The target is an FeS cluster biogenesis domain-containing protein from Paenibacillus.

Target sequence: MRIEVRDAAERAIINRLGGSGFTLKLVYDSEGCGCAVSGVPQIWVIDPIEPSADNPAAALSPVLILYEKRQEVFFEEQMRLDYDTEKKAFQLKSDQQIYNAGITLLDKRSAAGERR

Starting binder sequence: SNISKLMKENLRVILEAMMGEYKMLKRMGMSKKERERVVEEKARKLLRKVLKKNPGKRAEEVAEQFLQLVKRFMRIGLSDKEARRILEKIINQ

Modelled complex:
Amino acid sequence: MRIEVRDAAERAIINRLGGSGFTLKLVYDSEGCGCAVSGVPQIWVIDPIEPSADNPAAALSPVLILYEKRQEVFFEEQMRLDYDTEKKAFQLKSDQQIYNAGITLLDKRSAAGERR
Amino acid sequence: SNISKLMKENLRVILEAMMGEYKMLKRMGMSKKERERVVEEKARKLLRKVLKKNPGKRAEEVAEQFLQLVKRFMRIGLSDKEARRILEKIINQ
């Protein structure tokens, strides 16, 4: 599974989080995280970690995006992460569908006060 | 008679997704009949993806039992805990 990070998304990530100190994780959220929508993909900002067999990389550059191996069934093999500057939201999509057009980065880092 | 570890893990995450979607559609005011139809169709689509990577008669039998579990969850209102318990019986038999 691969995610192309488009230039607008890379710029938006850098503007919000800087160039380091985080790892991104694609999550298929079945329970809802207070966002009022369940069963759609979300992107978590987590403390830096390396890819593993259970959490492989969907993107290595320009930013590290991990996913859970067991959740790959929910996604296509080729996807793109983009950013809508008018809506100020990330978009995850493929040639066949839009998975989520209103993604906000959910900061799950353990450090208190670490913000987007 | 054993299905792969990956297939077991896939079915666990799919069950959580189907239960979550059913509850979301209910909160949104969708009729029982329509939300059952929507969730069943999505479960069938996901199971086809699982079976592409897990060919064989045993995998097909387990996938059918899984589909019936999802339908039963929606039809008679199984709790999440009971649905998870039944899934573990299905995938470990």

All structures and binding effects described here come from computation, not from measurement.

## Candidate 1: N10V

Asn10, in the binder's first helix, hydrogen-bonds to the backbone of target Arg70. Against the starting binder, N10V likely wins on binding. Val10 packs against target Arg70 and Val73, while binder Ala17 loses its contacts with target Tyr28 and Ser30. The added nonpolar packing seems to outweigh the lost bonds, and this becomes the working design.

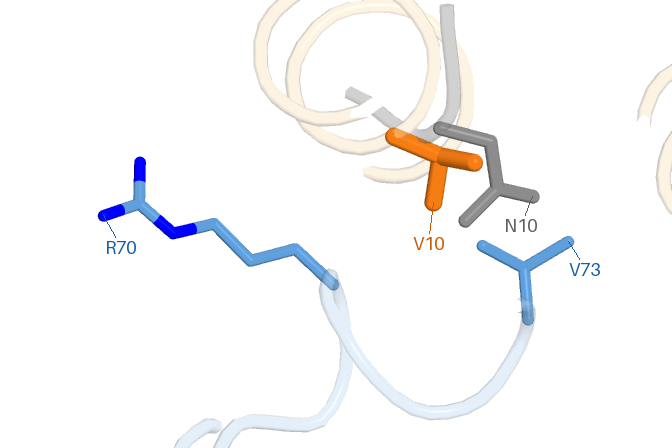
N10V beside target Arg70 and Val73, with the old side chain gray, the new one orange and target residues blue. Throughout, dashed lines are the polar contacts of just the one model drawn; a bond that most other predictions lack is treated as absent in the text.

## Candidate 2: E9D/I14V/K42R

In helix 1, Glu9 forms a salt bridge with target Arg70, and Ile14 rests on target Val73 and Phe74. Lys42, in helix 2, grazes target Tyr28. With E9D/I14V/K42R, the binder is predicted to bind more tightly. Asp9 still touches Arg70 without the salt bridge, Val14 keeps only Phe74, and Arg42 hydrogen-bonds to Tyr28. That bond may help, but the swaps' separate effects are unknown. All three are carried forward.

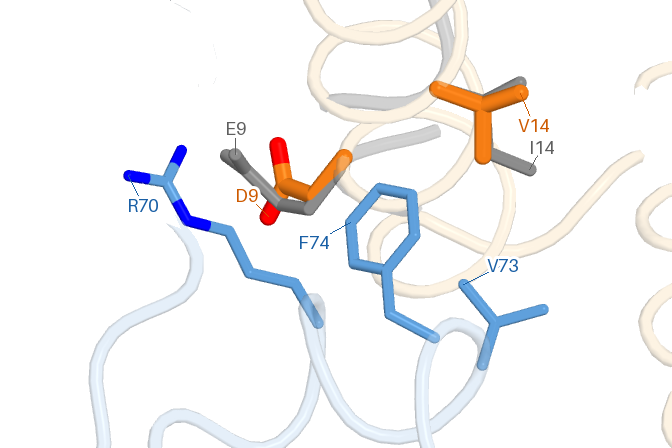
I14V and E9D with target Arg70, Val73 and Phe74.

## Candidate 3: I76E

Ile76, in the binder's third helix, has no lasting contact with the target. Here's what I76E does: it raises predicted affinity. Glu76 makes no lasting contact either, so the interface does not explain the gain. The swap joins the working design.

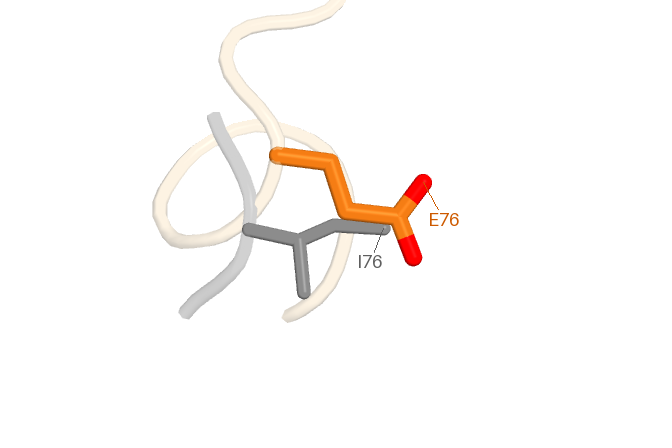
I76E, with no target residue near enough to draw.

## Candidate 4: K49L

Lys49, in helix 2, packs against target Val73 and hydrogen-bonds to the backbone of Val73 and Phe75. Against the working design, K49L likely loses on binding. Leu49 keeps the packing but has no amino group to offer backbone carbonyls, which probably accounts for the loss. Lys49 stays.

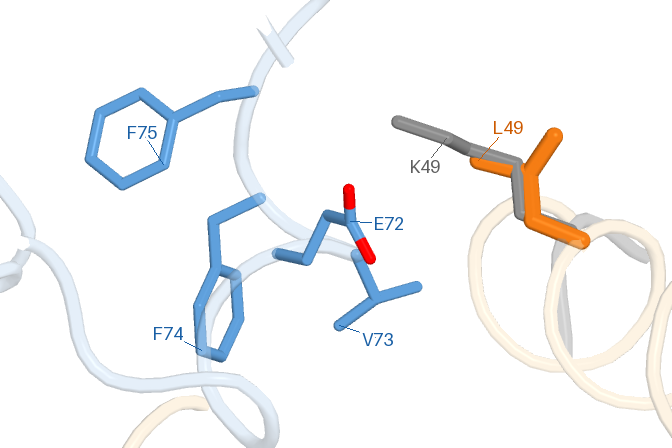
K49L with target Glu72, Val73, Phe74 and Phe75.

## Candidate 5: A17L

Ala17, in helix 1, lies against target Phe74. With A17L, the modelled binder appears to bind far less tightly. No reliable bound arrangement emerges, so there are no new contacts to read. There may be room for a methyl group here and little more, and Ala17 is kept.

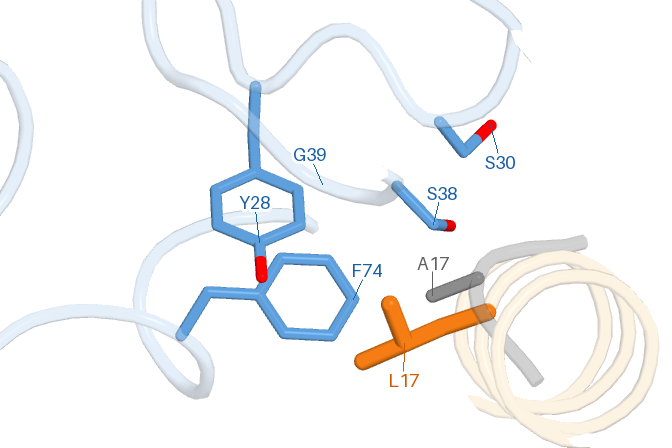
A17L with target Tyr28, Ser30, Ser38, Gly39 and Phe74.

## Candidate 6: G20T/M24Y/K49L

In helix 1, Gly20 brushes target Ser30 and Ser38, and Met24 packs against Ser38. Lys49 holds the target backbone at Val73 and Phe75. Together, these swaps sharply lower predicted affinity. Thr20 packs against Ser30 and bonds to its backbone, Tyr24 stays on Ser38, and Leu49 again retains only the Val73 packing. K49L alone costs less, suggesting that one or both of the other swaps add harm. None is kept.

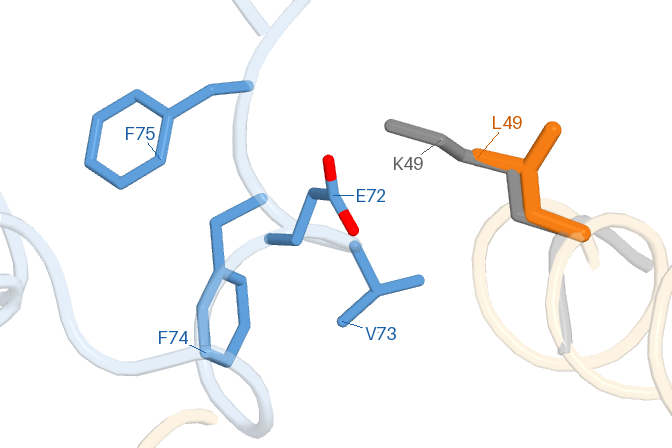
K49L, one of this candidate's swaps, with target Glu72, Val73, Phe74 and Phe75.

## Candidate 7: V13I

Val13, in helix 1, nestles against target Arg70 and Phe74. Against the working design, V13I likely loses on binding by a wide margin. Ile13 touches the same residues, so the contacts give no explanation. Its extra carbon may crowd an already snug fit. Val13 remains.

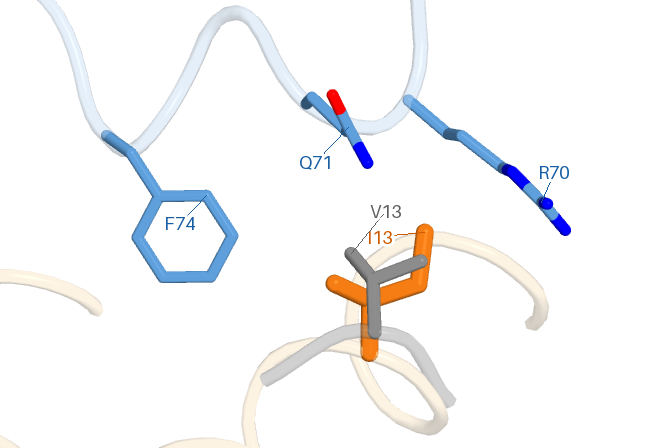
V13I with target Arg70, Gln71 and Phe74.

## Candidate 8: E16D

Glu16, in helix 1, only skims target Ser30. With E16D, the binder is expected to bind about as tightly. Asp16 keeps the charge and the same faint contact, so side-chain length seems to matter little here. The working design keeps Glu16.

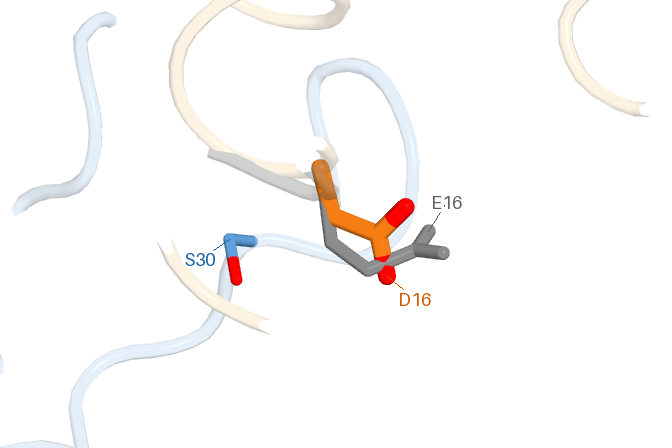
E16D beside target Ser30.

## Candidate 9: K49H

This swap replaces the lysine that bonds to the target backbone at Val73 and Phe75. K49H lowers predicted affinity. His49 packs against Val73 without those bonds. Histidine can donate hydrogen bonds, but it is shorter, stiffer and usually uncharged, so it may be a poor match for these carbonyls. The swap is dropped.

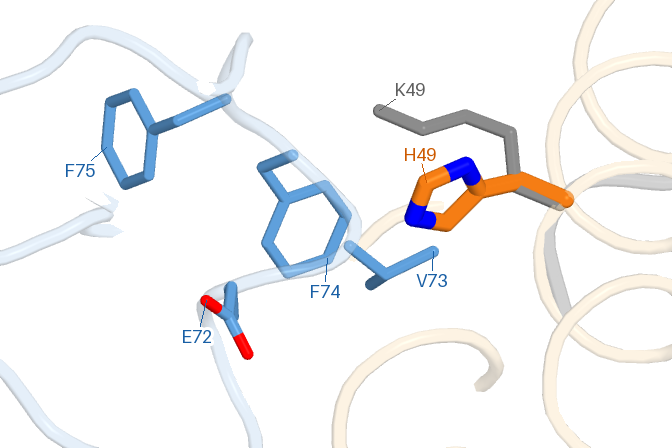
K49H with target Glu72, Val73, Phe74 and Phe75.

## Candidate 10: L6I/A17I/V50A

In helix 1, Leu6 leans on target Lys69 and Ala17 on target Phe74. Val50, in helix 2, just reaches target Val73. Against the working design, L6I/A17I/V50A likely loses heavily on binding. The binder finds no dependable placement. Bulk at position 17 is a suspect, given A17L, although the other swaps could contribute. All are discarded.

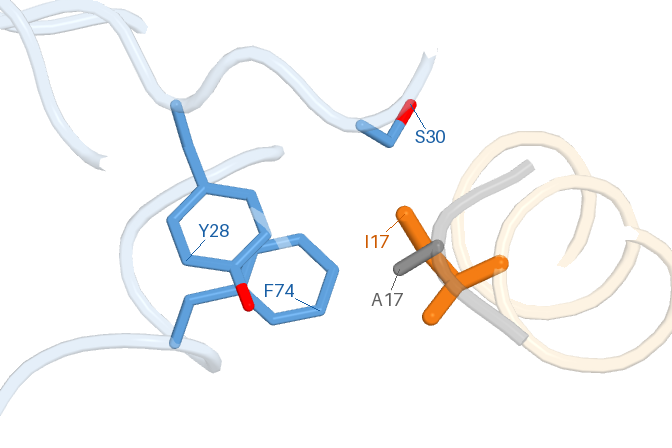
A17I with target Tyr28, Ser30 and Phe74.

## Candidate 11: G20P

Gly20 makes only glancing contact with target Ser30 and Ser38. With G20P, the binder appears to bind less tightly in the prediction. Pro20 packs against Ser38, but proline lacks the backbone NH that a helix uses for hydrogen bonding. Strain in helix 1, or crowding of the target loop, may outweigh the contact. Gly20 stays.

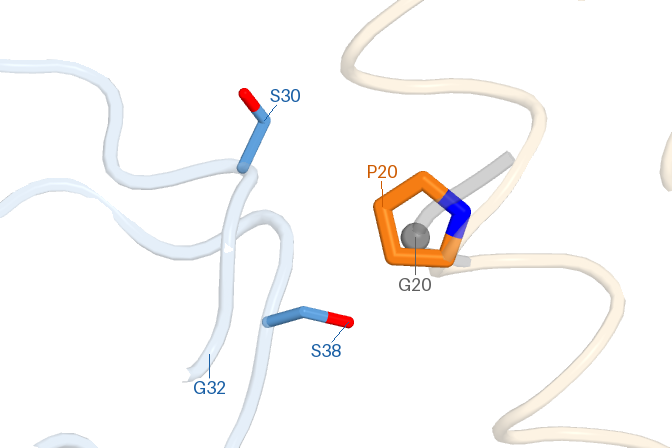
G20P with target Ser30, Gly32 and Ser38.

## Candidate 12: G20T/R42Q/K53Y

Gly20 sits by target Ser30 and Ser38. In helix 2, Arg42 hydrogen-bonds to target Tyr28, and Lys53 forms a salt bridge with target Glu72. Here's what the combination does: it greatly lowers computed affinity. Thr20 packs against both serines and bonds to the Ser30 backbone, but Gln42 loses steady contact and Tyr53 merely brushes target Glu77. The lost polar links are a plausible cause, though no swap can be singled out. The working design stands.

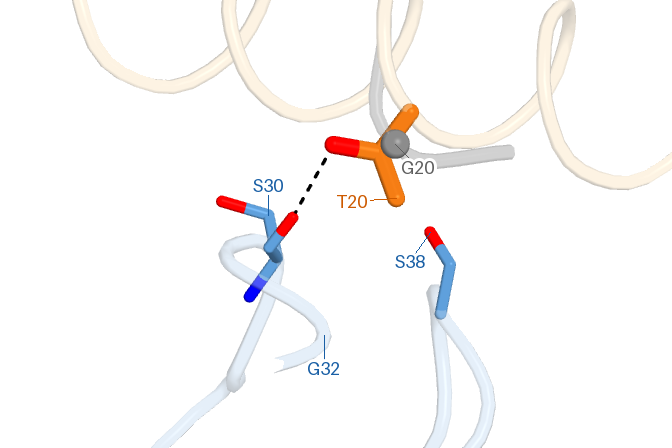
G20T with target Ser30, Gly32 and Ser38.

## Candidate 13: R42L

Here the arginine bonded to target Tyr28 changes on its own. Against the working design, R42L likely loses a great deal of binding. Leu42 makes no stable contact with the target. Leucine, like glutamine before it, is shorter than arginine, which suggests this position needs both reach and a hydrogen-bonding tip. Arg42 is retained.

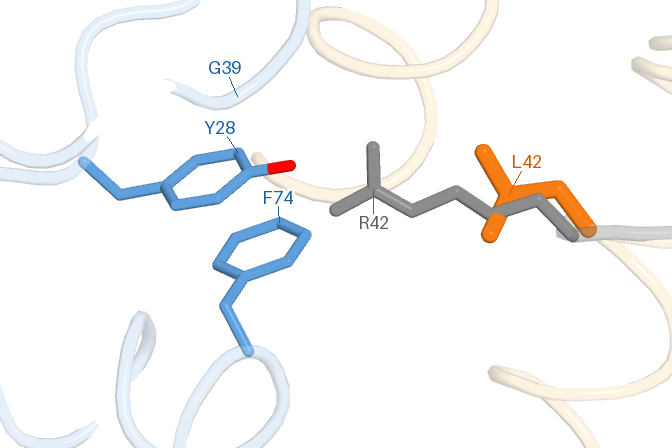
R42L with target Tyr28, Gly39 and Phe74.

## Candidate 14: L6F

Leu6, near the start of helix 1, packs against target Lys69. With L6F, the binder is predicted to bind less tightly. Phe6 also packs against Lys69, so the contacts leave the drop unexplained. A flat, rigid ring may fit the lysine less well than leucine does. Leu6 stays.

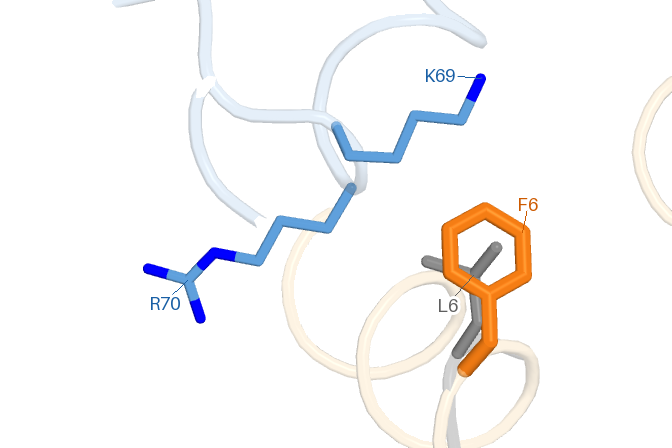
L6F with target Lys69 and Arg70.

## Candidate 15: L6T

The same leucine, resting on target Lys69, now becomes a small polar residue. L6T lowers modelled affinity. Thr6 has no persistent target contact and is probably too short to reach the lysine. Together with L6F, this points to a preference for a medium-sized aliphatic side chain, and Leu6 is kept.

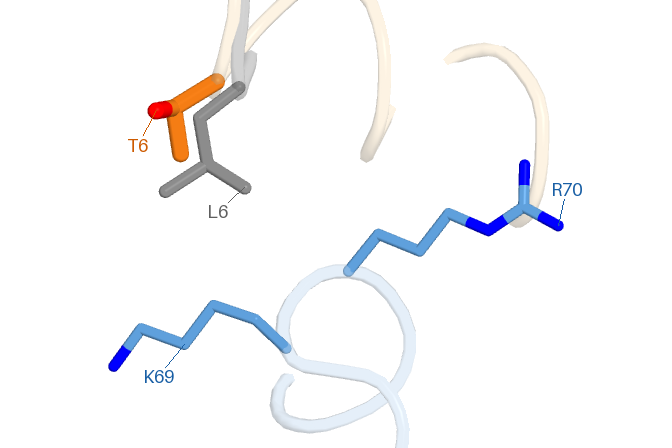
L6T with target Lys69 and Arg70.

## Candidate 16: K49F

An aromatic ring replaces the lysine that packs against target Val73 and bonds to the neighboring backbone. Against the working design, K49F likely loses on binding. Phe49 keeps the packing but not the bonds, and binder Lys53 also loses its salt bridge to target Glu72. Every replacement tried at position 49 gives up the backbone bonds, making them the likeliest common cause. Lys49 remains.

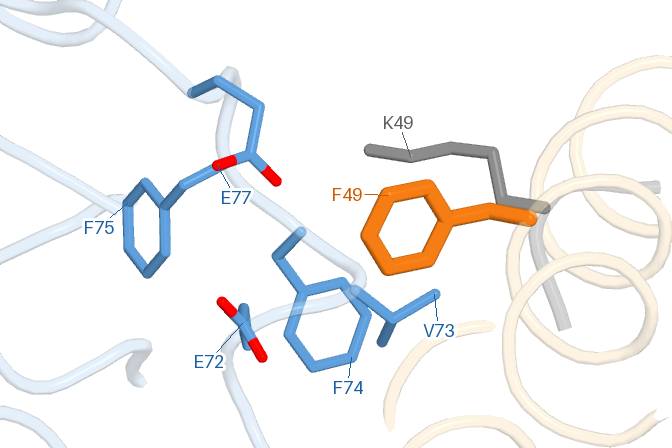
K49F with target Glu72, Val73, Phe74, Phe75 and Glu77.

## What the target wants

The best design is candidate 3, carrying E9D/N10V/I14V/K42R/I76E. It is predicted to bind far better than the starting binder, with a confidently modelled interface.

Final binder sequence: SNISKLMKDVLRVVLEAMMGEYKMLKRMGMSKKERERVVEERARKLLRKVLKKNPGKRAEEVAEQFLQLVKRFMREGLSDKEARRILEKIINQ

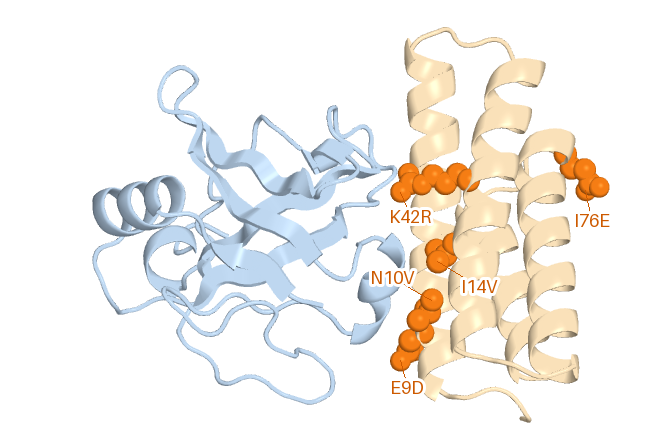
The final complex, with the target pale blue, the binder pale orange and the changed side chains as orange spheres.

The predictions favor compact nonpolar side chains against the target's helical Arg70, Val73 and Phe74. Binder Val10, Val13, Val14 and Ala17 supply them, joined by Leu46 from helix 2. Around this patch, binder Leu6 meets target Lys69, Asp9 meets Arg70, and Met24 meets Ser38.

They also favor long, positively charged residues on helix 2: Arg42 for target Tyr28, and Lys49 for the backbone at Val73 and Phe75. Binder Lys53 pairs with target Glu72, though it is never changed alone. Glu76 is favored for reasons the contacts do not reveal, and position 16 accepts either acidic residue.

The changes to avoid, by these predictions, are extra bulk at binder positions 13 and 17, phenylalanine or threonine at 6, proline at 20, and side chains at 42 or 49 that give up the hydrogen bonds.